# Mutating a minibinder against a DUF3768 domain-containing protein

The target was a DUF3768 domain-containing protein from uncultured Tateyamaria sp.

Target sequence: MPDKATQIIQDANDRFRRGEPGILGQIVLTLGIAGTLEETGGAPLDVIAIVQAFDTFTEDDGPYGTHEFGSFQFAGEACFWKIDLYDNRLECGSPEATDLSKTTRVLTIMLASEY

Starting binder: RRFFYGSRERLTAYVRHNGRVYRVDLDREAGTLTVREVDEDEAPGYVPPGVLVNVPADAELPLSDAESVRFVAMPDPDDPDRLVPSAHVRPRPR

Backbone model:
């Protein structure tokens, strides 16, 4: 069973990834993902929706059970998504990952080859 | 068309950071990153948020001095079929 801190972080990560309001952060796509969208004529929301619906966590997808990382397929390409937790100035890691008021998230969607 | 600056050797993004607008230029051939504060009117459209950690305004940095430099794409809130470039820059700690 994950400890309380892990469960708090996991819940916030899942809510942020799903696009729930009230959690500070941004979602960004790498140049590789942008290129795939241009080649296939896809919309940015297509790949974002896959990540929002992601629910196939395994031990290999994250070292701490916090739901910070996942792998998926998009347009025939192996892809990853990753959440990084920063302080509110986006300068360094969050001073307290369990405290939403002190934490700003960046979710990055990327090709596996870009990791 | 989704990025205005198509060379992988030379990338440009306009980003908002701490209430100000910056132009970020990556020149892979020269191995440099340039960050310059600009008026918002210079940007060709929507200016997404960026990350410029410990980067002085009007600075030119060798890429070897950066812990990470990543140009990223973000959806344009006024046109969800468009992507707008942004940049996340973190220099090496001193």
């Amino acid at each position: 069973m994950p400890d309380k801190a892990t469960q708090i972080i996991q819940d916030a990560n899942d809510r942020f990834r799903r696009g729930e309001p009230g959690i500070l952060g941004q979602i960004v796509l790498t140049l590789g993902i942008a290129g795939t969208l241009e080649e296939t004529g896809g919309a940015p929301l297509d790949v974002i929706a896959i990540v929002q619906a992601f629910d196939t966590f395994t031990e290999d997808d994250g070292p701490y059970g916090t739901h910070e990382f996942g792998s998926f397929q998009f347009a025939g390409e192996a892809c990853f998504w990753k959440i990084d937790l920063y302080d509110n100035r986006l300068e360094c890691g969050s001073p307290e990952a369990t405290d939403l008021s002190k934490t700003t998230r960046v979710l990055t969607i990327m090709l596996a080859s870009e990791y | 068309r989704r990025f205005f600056y198509g060379s992988r050797e030379r990338l440009t993004a306009y980003v908002r950071h701490n209430g100000r607008v910056y132009r970020v230029d990556l020149d892979r051939e020269a191995g440099t990153l340039t960050v310059r504060e600009v008026d918002e009117d210079e940007a060709p459209g929507y200016v997404p948020p960026g990350v410029l950690v410990n980067v002085p305004a009007d600075a030119e940095l060798p890429l070897s001095d950066a812990e990470s430099v990543r140009f990223v794409a973000m959806p344009d809130p006024d046109d969800p079929d468009r992507l707008v470039p942004s940049a996340h820059v973190r220099p090496r700690p001193r």

All structures and binding effects described here were predicted by computation, not measured.

## Round 1: N18->R

With N18->R, the binder was predicted to underperform the starting design. Loop residue N18 had only grazed target R89. Arginine formed a salt bridge with target E91 but brought positive charge near R89, while binder R90 lost contact with target Y86. Those costs may have outweighed the bridge.

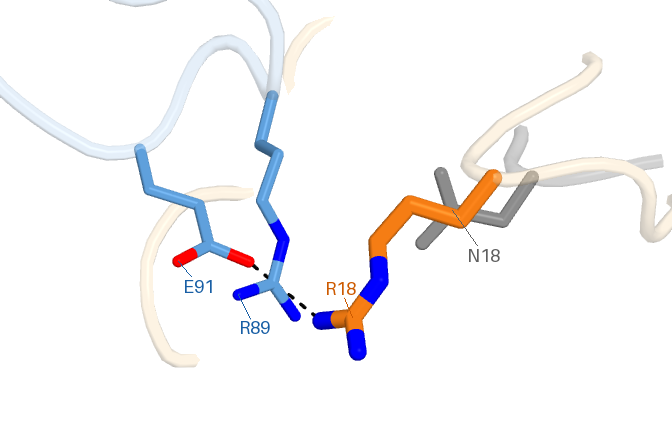
N18->R near target R89 and E91, with the old side chain gray, the new one orange and target residues blue. These views use one predicted model apiece and draw its polar contacts as dashes; the text counts only contacts that most of the models share.

## Round 2: F3->M

Applied to the starting design, F3->M was binding-neutral in the model. Both side chains rested against target A34, suggesting that this loop contact did not need an aromatic ring. F3 stayed.

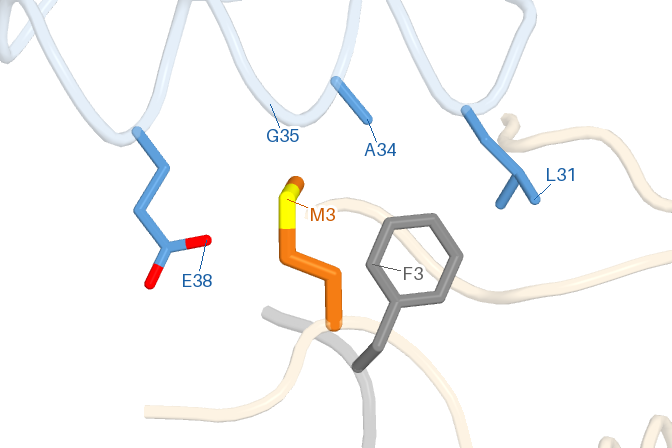
F3->M near target L31, A34, G35 and E38.

## Round 3: H88->V

The H88->V change severely impaired predicted binding. From its strand, histidine had hydrogen-bonded to target Q26 and leaned against V28. With valine, whose side chain cannot hydrogen-bond, the binder could not be placed reliably.

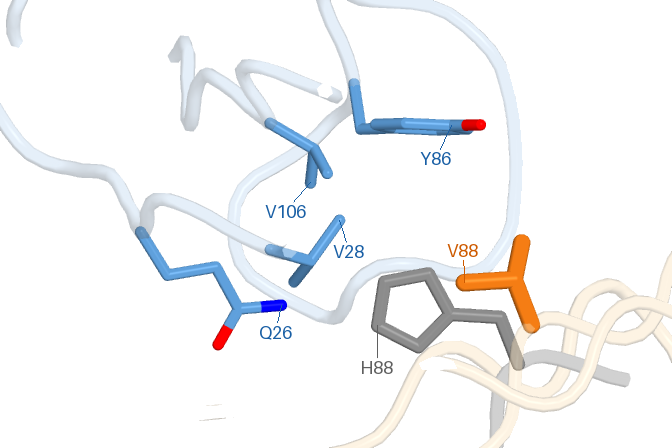
H88->V near target Q26, V28, Y86 and V106.

## Round 4: V72->F

When V72->F was tried, modelled binding rose. Valine on this binder strand had touched only target V28, whereas phenylalanine reached L29 and T30 as well. Binder F4 also gained contact with target A34, and binder H88 with target V106. The larger ring probably covered surface that valine had left open. This variant became the working design.

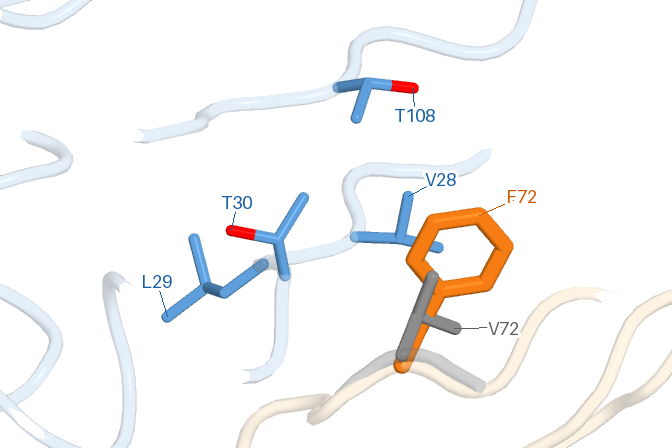
V72->F near target V28, L29, T30 and T108.

## Round 5: A73->E

A73->E brought a large loss in predicted affinity. The backbone of A73 had hydrogen-bonded to that of target L29, linking a binder strand to a target strand. Glutamate has the same backbone groups, yet no dependable complex emerged. Its long, charged side chain presumably fitted poorly into this close, nonpolar setting.

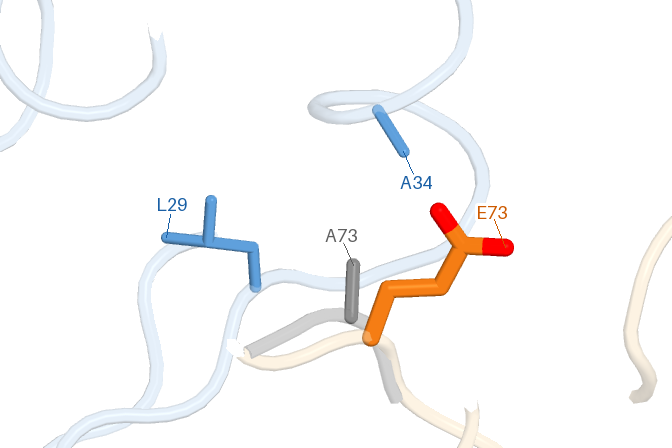
A73->E near target L29 and A34.

## Round 6: M74->A

With M74->A, the binder was predicted to fall far below the working design. Methionine, further along the same strand, had lain against target V28; alanine merely brushed I27. Binder F3, F72 and H88 also lost their links to target E38, L29 and Q26, respectively. The long nonpolar side chain appeared to support its neighbors too.

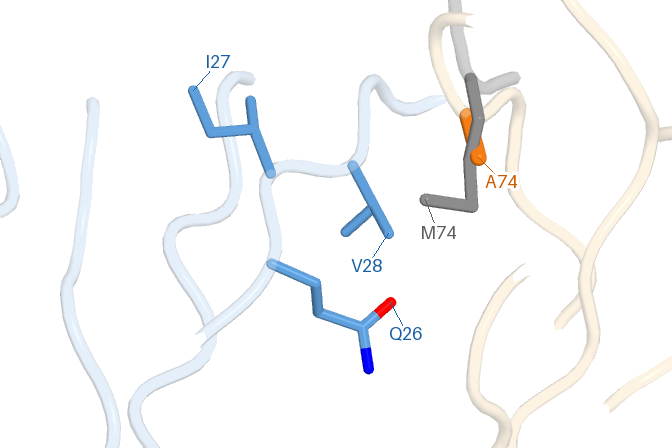
M74->A near target Q26, I27 and V28.

## Round 7: G50->A

In the working design, G50->A strongly disfavored modelled binding. Either loop residue made only glancing contact with the target. Binder N18 gained a hydrogen bond to target E91 and binder M74 met Q26, but binder F4 left target A34 and binder R90 lost its hydrogen bond to the target L90 backbone. These exchanges hardly explained so large a drop; perhaps the loop needed a backbone shape that glycine adopts more easily.

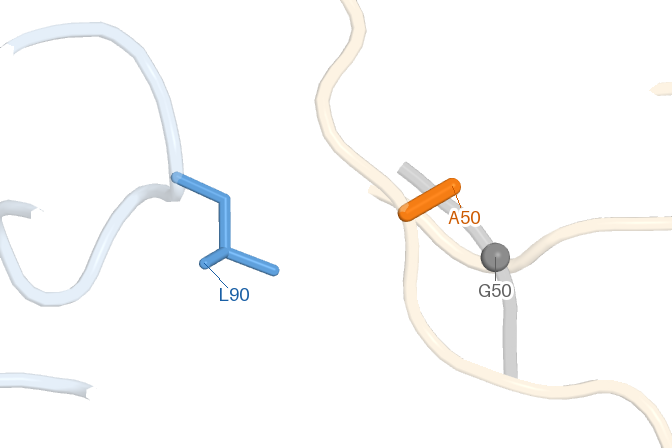
G50->A near target L90.

## Round 8: R90->K

Swapping in R90->K impaired predicted binding. Arginine had extended from its strand to lie against target Y86 and hydrogen-bond to the target L90 backbone. Lysine kept the charge but only skimmed target E91, and binder F72 and H88 lost contacts too. Arginine's flat guanidinium group, suited to both aromatic packing and hydrogen bonding, probably mattered more than charge alone.

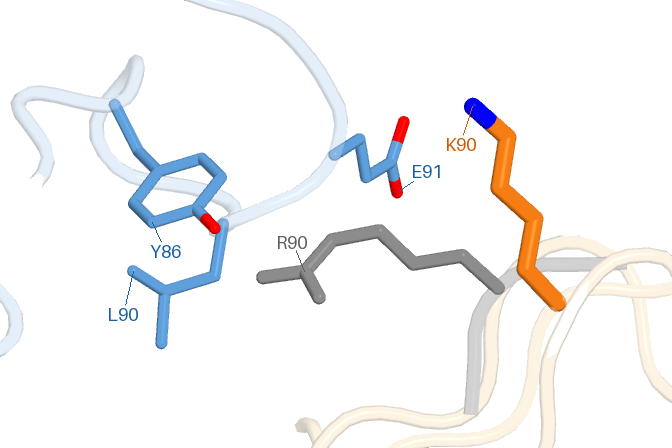
R90->K near target Y86, L90 and E91.

## Round 9: H88->L

With H88->L, computed binding dropped sharply. Histidine had been bonded to target Q26 and nestled against V106. Leucine is closer to it in size than valine, but again left the binder without a credible placement. Nonpolar bulk apparently could not replace the polar ring.

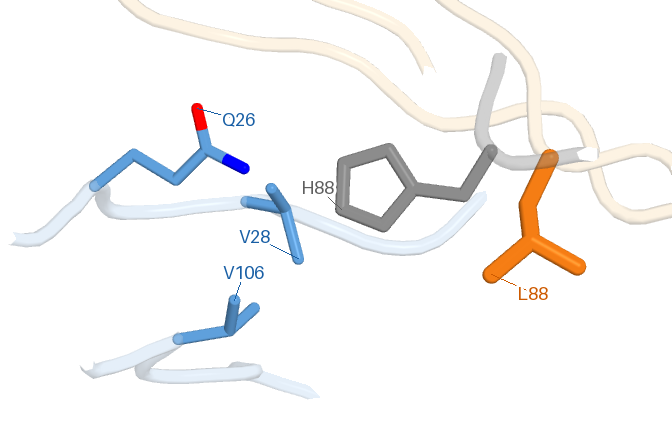
H88->L near target Q26, V28 and V106.

## Round 10: P91->L

P91->L gave a gain in predicted affinity. Neither residue at this binder strand position touched the target consistently, and binder F3 and F4 actually lost contact with target E38 and A34, so contacts did not explain the gain. Replacing proline, which lacks a backbone NH and restricts geometry, may have eased the strand beside binder R90. The working design now carried V72->F/P91->L.

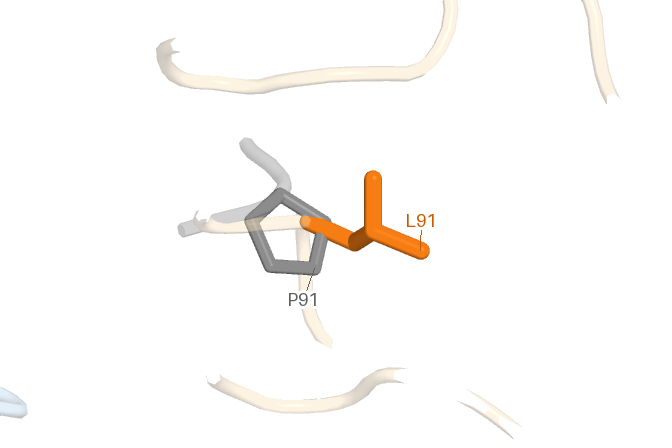
P91->L, with no target residue close enough to be drawn.

## Round 11: N18->R

Assessed again in this background, N18->R was predicted to perform like the working design. Asparagine had no lasting target contact, and arginine again approached the like-charged target R89, this time without a salt bridge. Arginine had helped in neither setting, and N18 stayed.

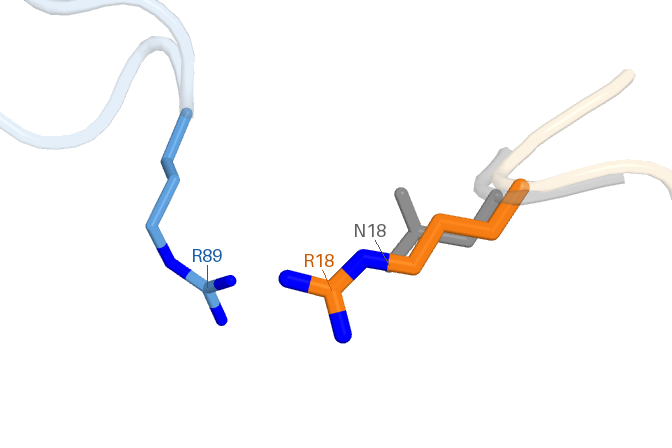
N18->R near target R89.

## Round 12: V51->I

V51->I was essentially binding-neutral in the model. Both nonpolar strand residues sat against target L90, although binder H88 lost contact with target V106. The extra carbon seemed tolerated but unhelpful, and valine was retained.

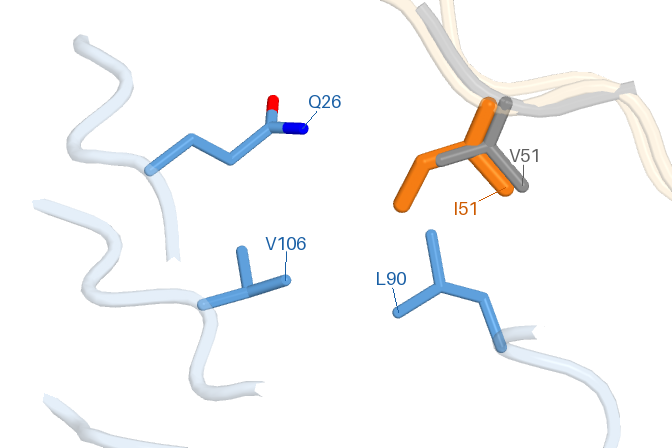
V51->I near target Q26, L90 and V106.

## Round 13: V51->T

The V51->T change weakened predicted binding. Threonine still met target L90, but the binder shifted. Despite new contacts from binder M74 and R90, binder F72 left target L29 and binder H88 parted from target Q26 and V106. Threonine is shaped much like valine, and isoleucine had been tolerated, so the polar hydroxyl was the likely problem.

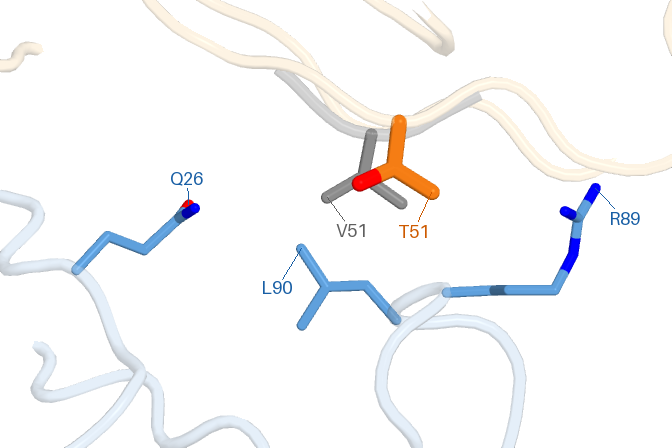
V51->T near target Q26, R89 and L90.

## Round 14: P80->A

When P80->A was tried, modelled binding held about steady. The loop proline had touched target L45, while alanine only grazed P44, and binder F3 regained target E38. The L45 contact seemed dispensable, but P80 stayed.

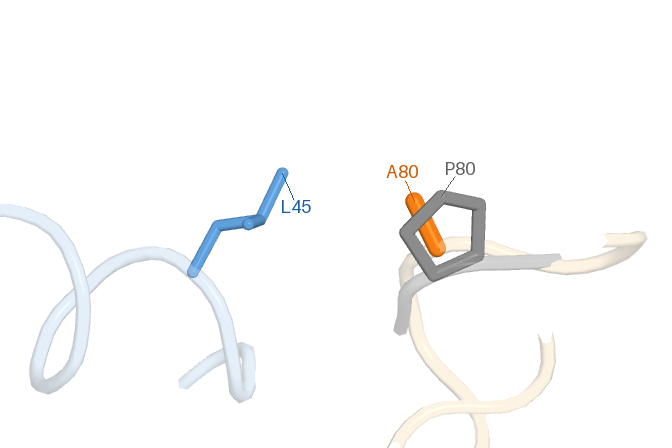
P80->A near target L45.

## Round 15: R90->A

R90->A produced a loss in predicted affinity. Alanine could reach neither target Y86 nor the target L90 backbone, and renewed contact between binder F4 and target A34 did not compensate. As with lysine, the result suggested a need for arginine's reach and head group.

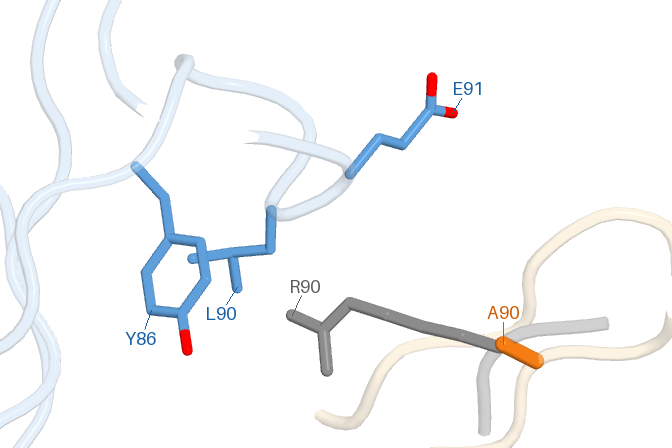
R90->A near target Y86, L90 and E91.

## Round 16: R70->P

With R70->P, the binder was predicted to do far worse than the working design. Arginine had only brushed target T30, so losing that contact seemed an insufficient cause. Proline made no consistent contact and may have distorted the strand that carries F72, A73 and M74. In keeping with that, F72 lost target L29, although M74 gained target Q26.

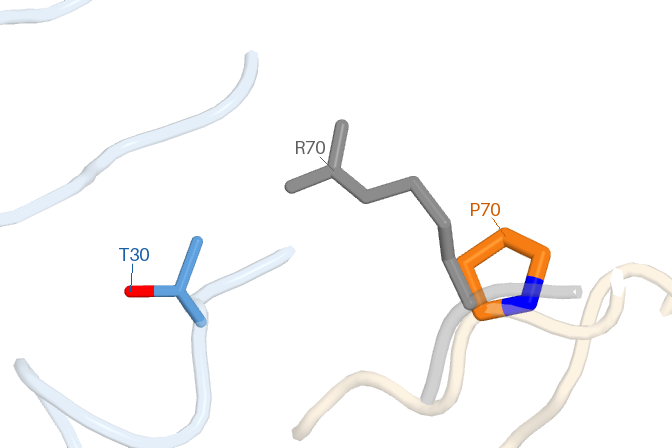
R70->P near target T30.

## Round 17: M74->E

Applied to the working design, M74->E heavily disfavored computed binding. Glutamate kept the contact with target V28 and hydrogen-bonded to Q26, and binder F3 regained target E38, but binder H88 lost its own bond to Q26. The carboxylate may have competed with histidine while placing charge against a nonpolar surface. Together with alanine, this suggested that the position needed both length and nonpolar character.

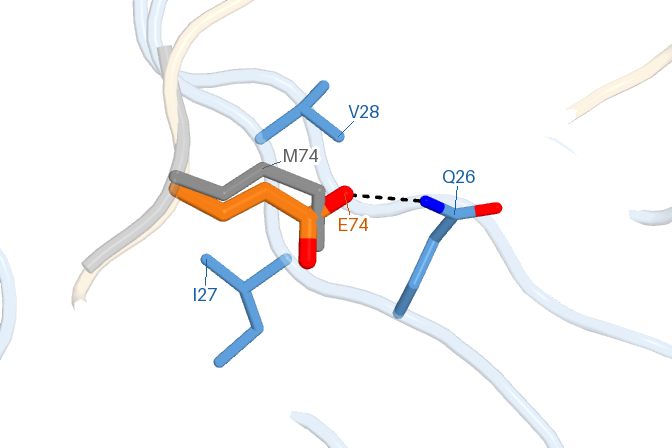
M74->E near target Q26, I27 and V28.

## The final design

The best design overall carried V72->F/P91->L. It was predicted to bind far better than the starting binder, with a confidently modelled interface.

Final binder: RRFFYGSRERLTAYVRHNGRVYRVDLDREAGTLTVREVDEDEAPGYVPPGVLVNVPADAELPLSDAESVRFFAMPDPDDPDRLVPSAHVRLRPR

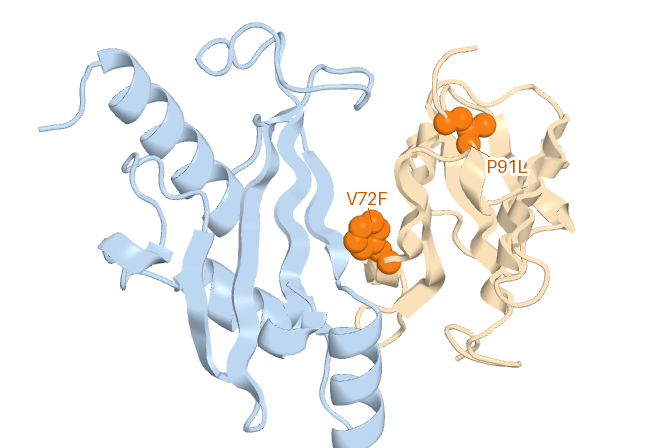
The final complex, with the target pale blue, the binder pale orange and the side chains changed by V72->F/P91->L as orange spheres.

## What this target wants from a binder

The predictions favored a binder strand laid against target V28 and L29, with a large aromatic residue at 72, a small alanine at 73 making the backbone hydrogen bond, and a long nonpolar methionine at 74. They also favored binder H88 for bonding to target Q26, binder R90 for reaching target Y86 and the L90 backbone, and valine or isoleucine at 51 against target L90. Away from direct contact, glycine was preferred to alanine at binder position 50, and leucine to proline at 91.

Binder positions 3 and 80 tolerated the substitutions tried. Binder F4, V53 and L83 also touched the target in the final model, but were never varied.

The predictions argued against glutamate at binder positions 73 and 74, truncation at 74 or 90, lysine at 90, aliphatic residues at 88, threonine at 51 and proline at 70. Arginine at 18, beside target R89, offered no benefit. A new salt bridge or hydrogen bond did not rescue designs in which established contacts slipped away.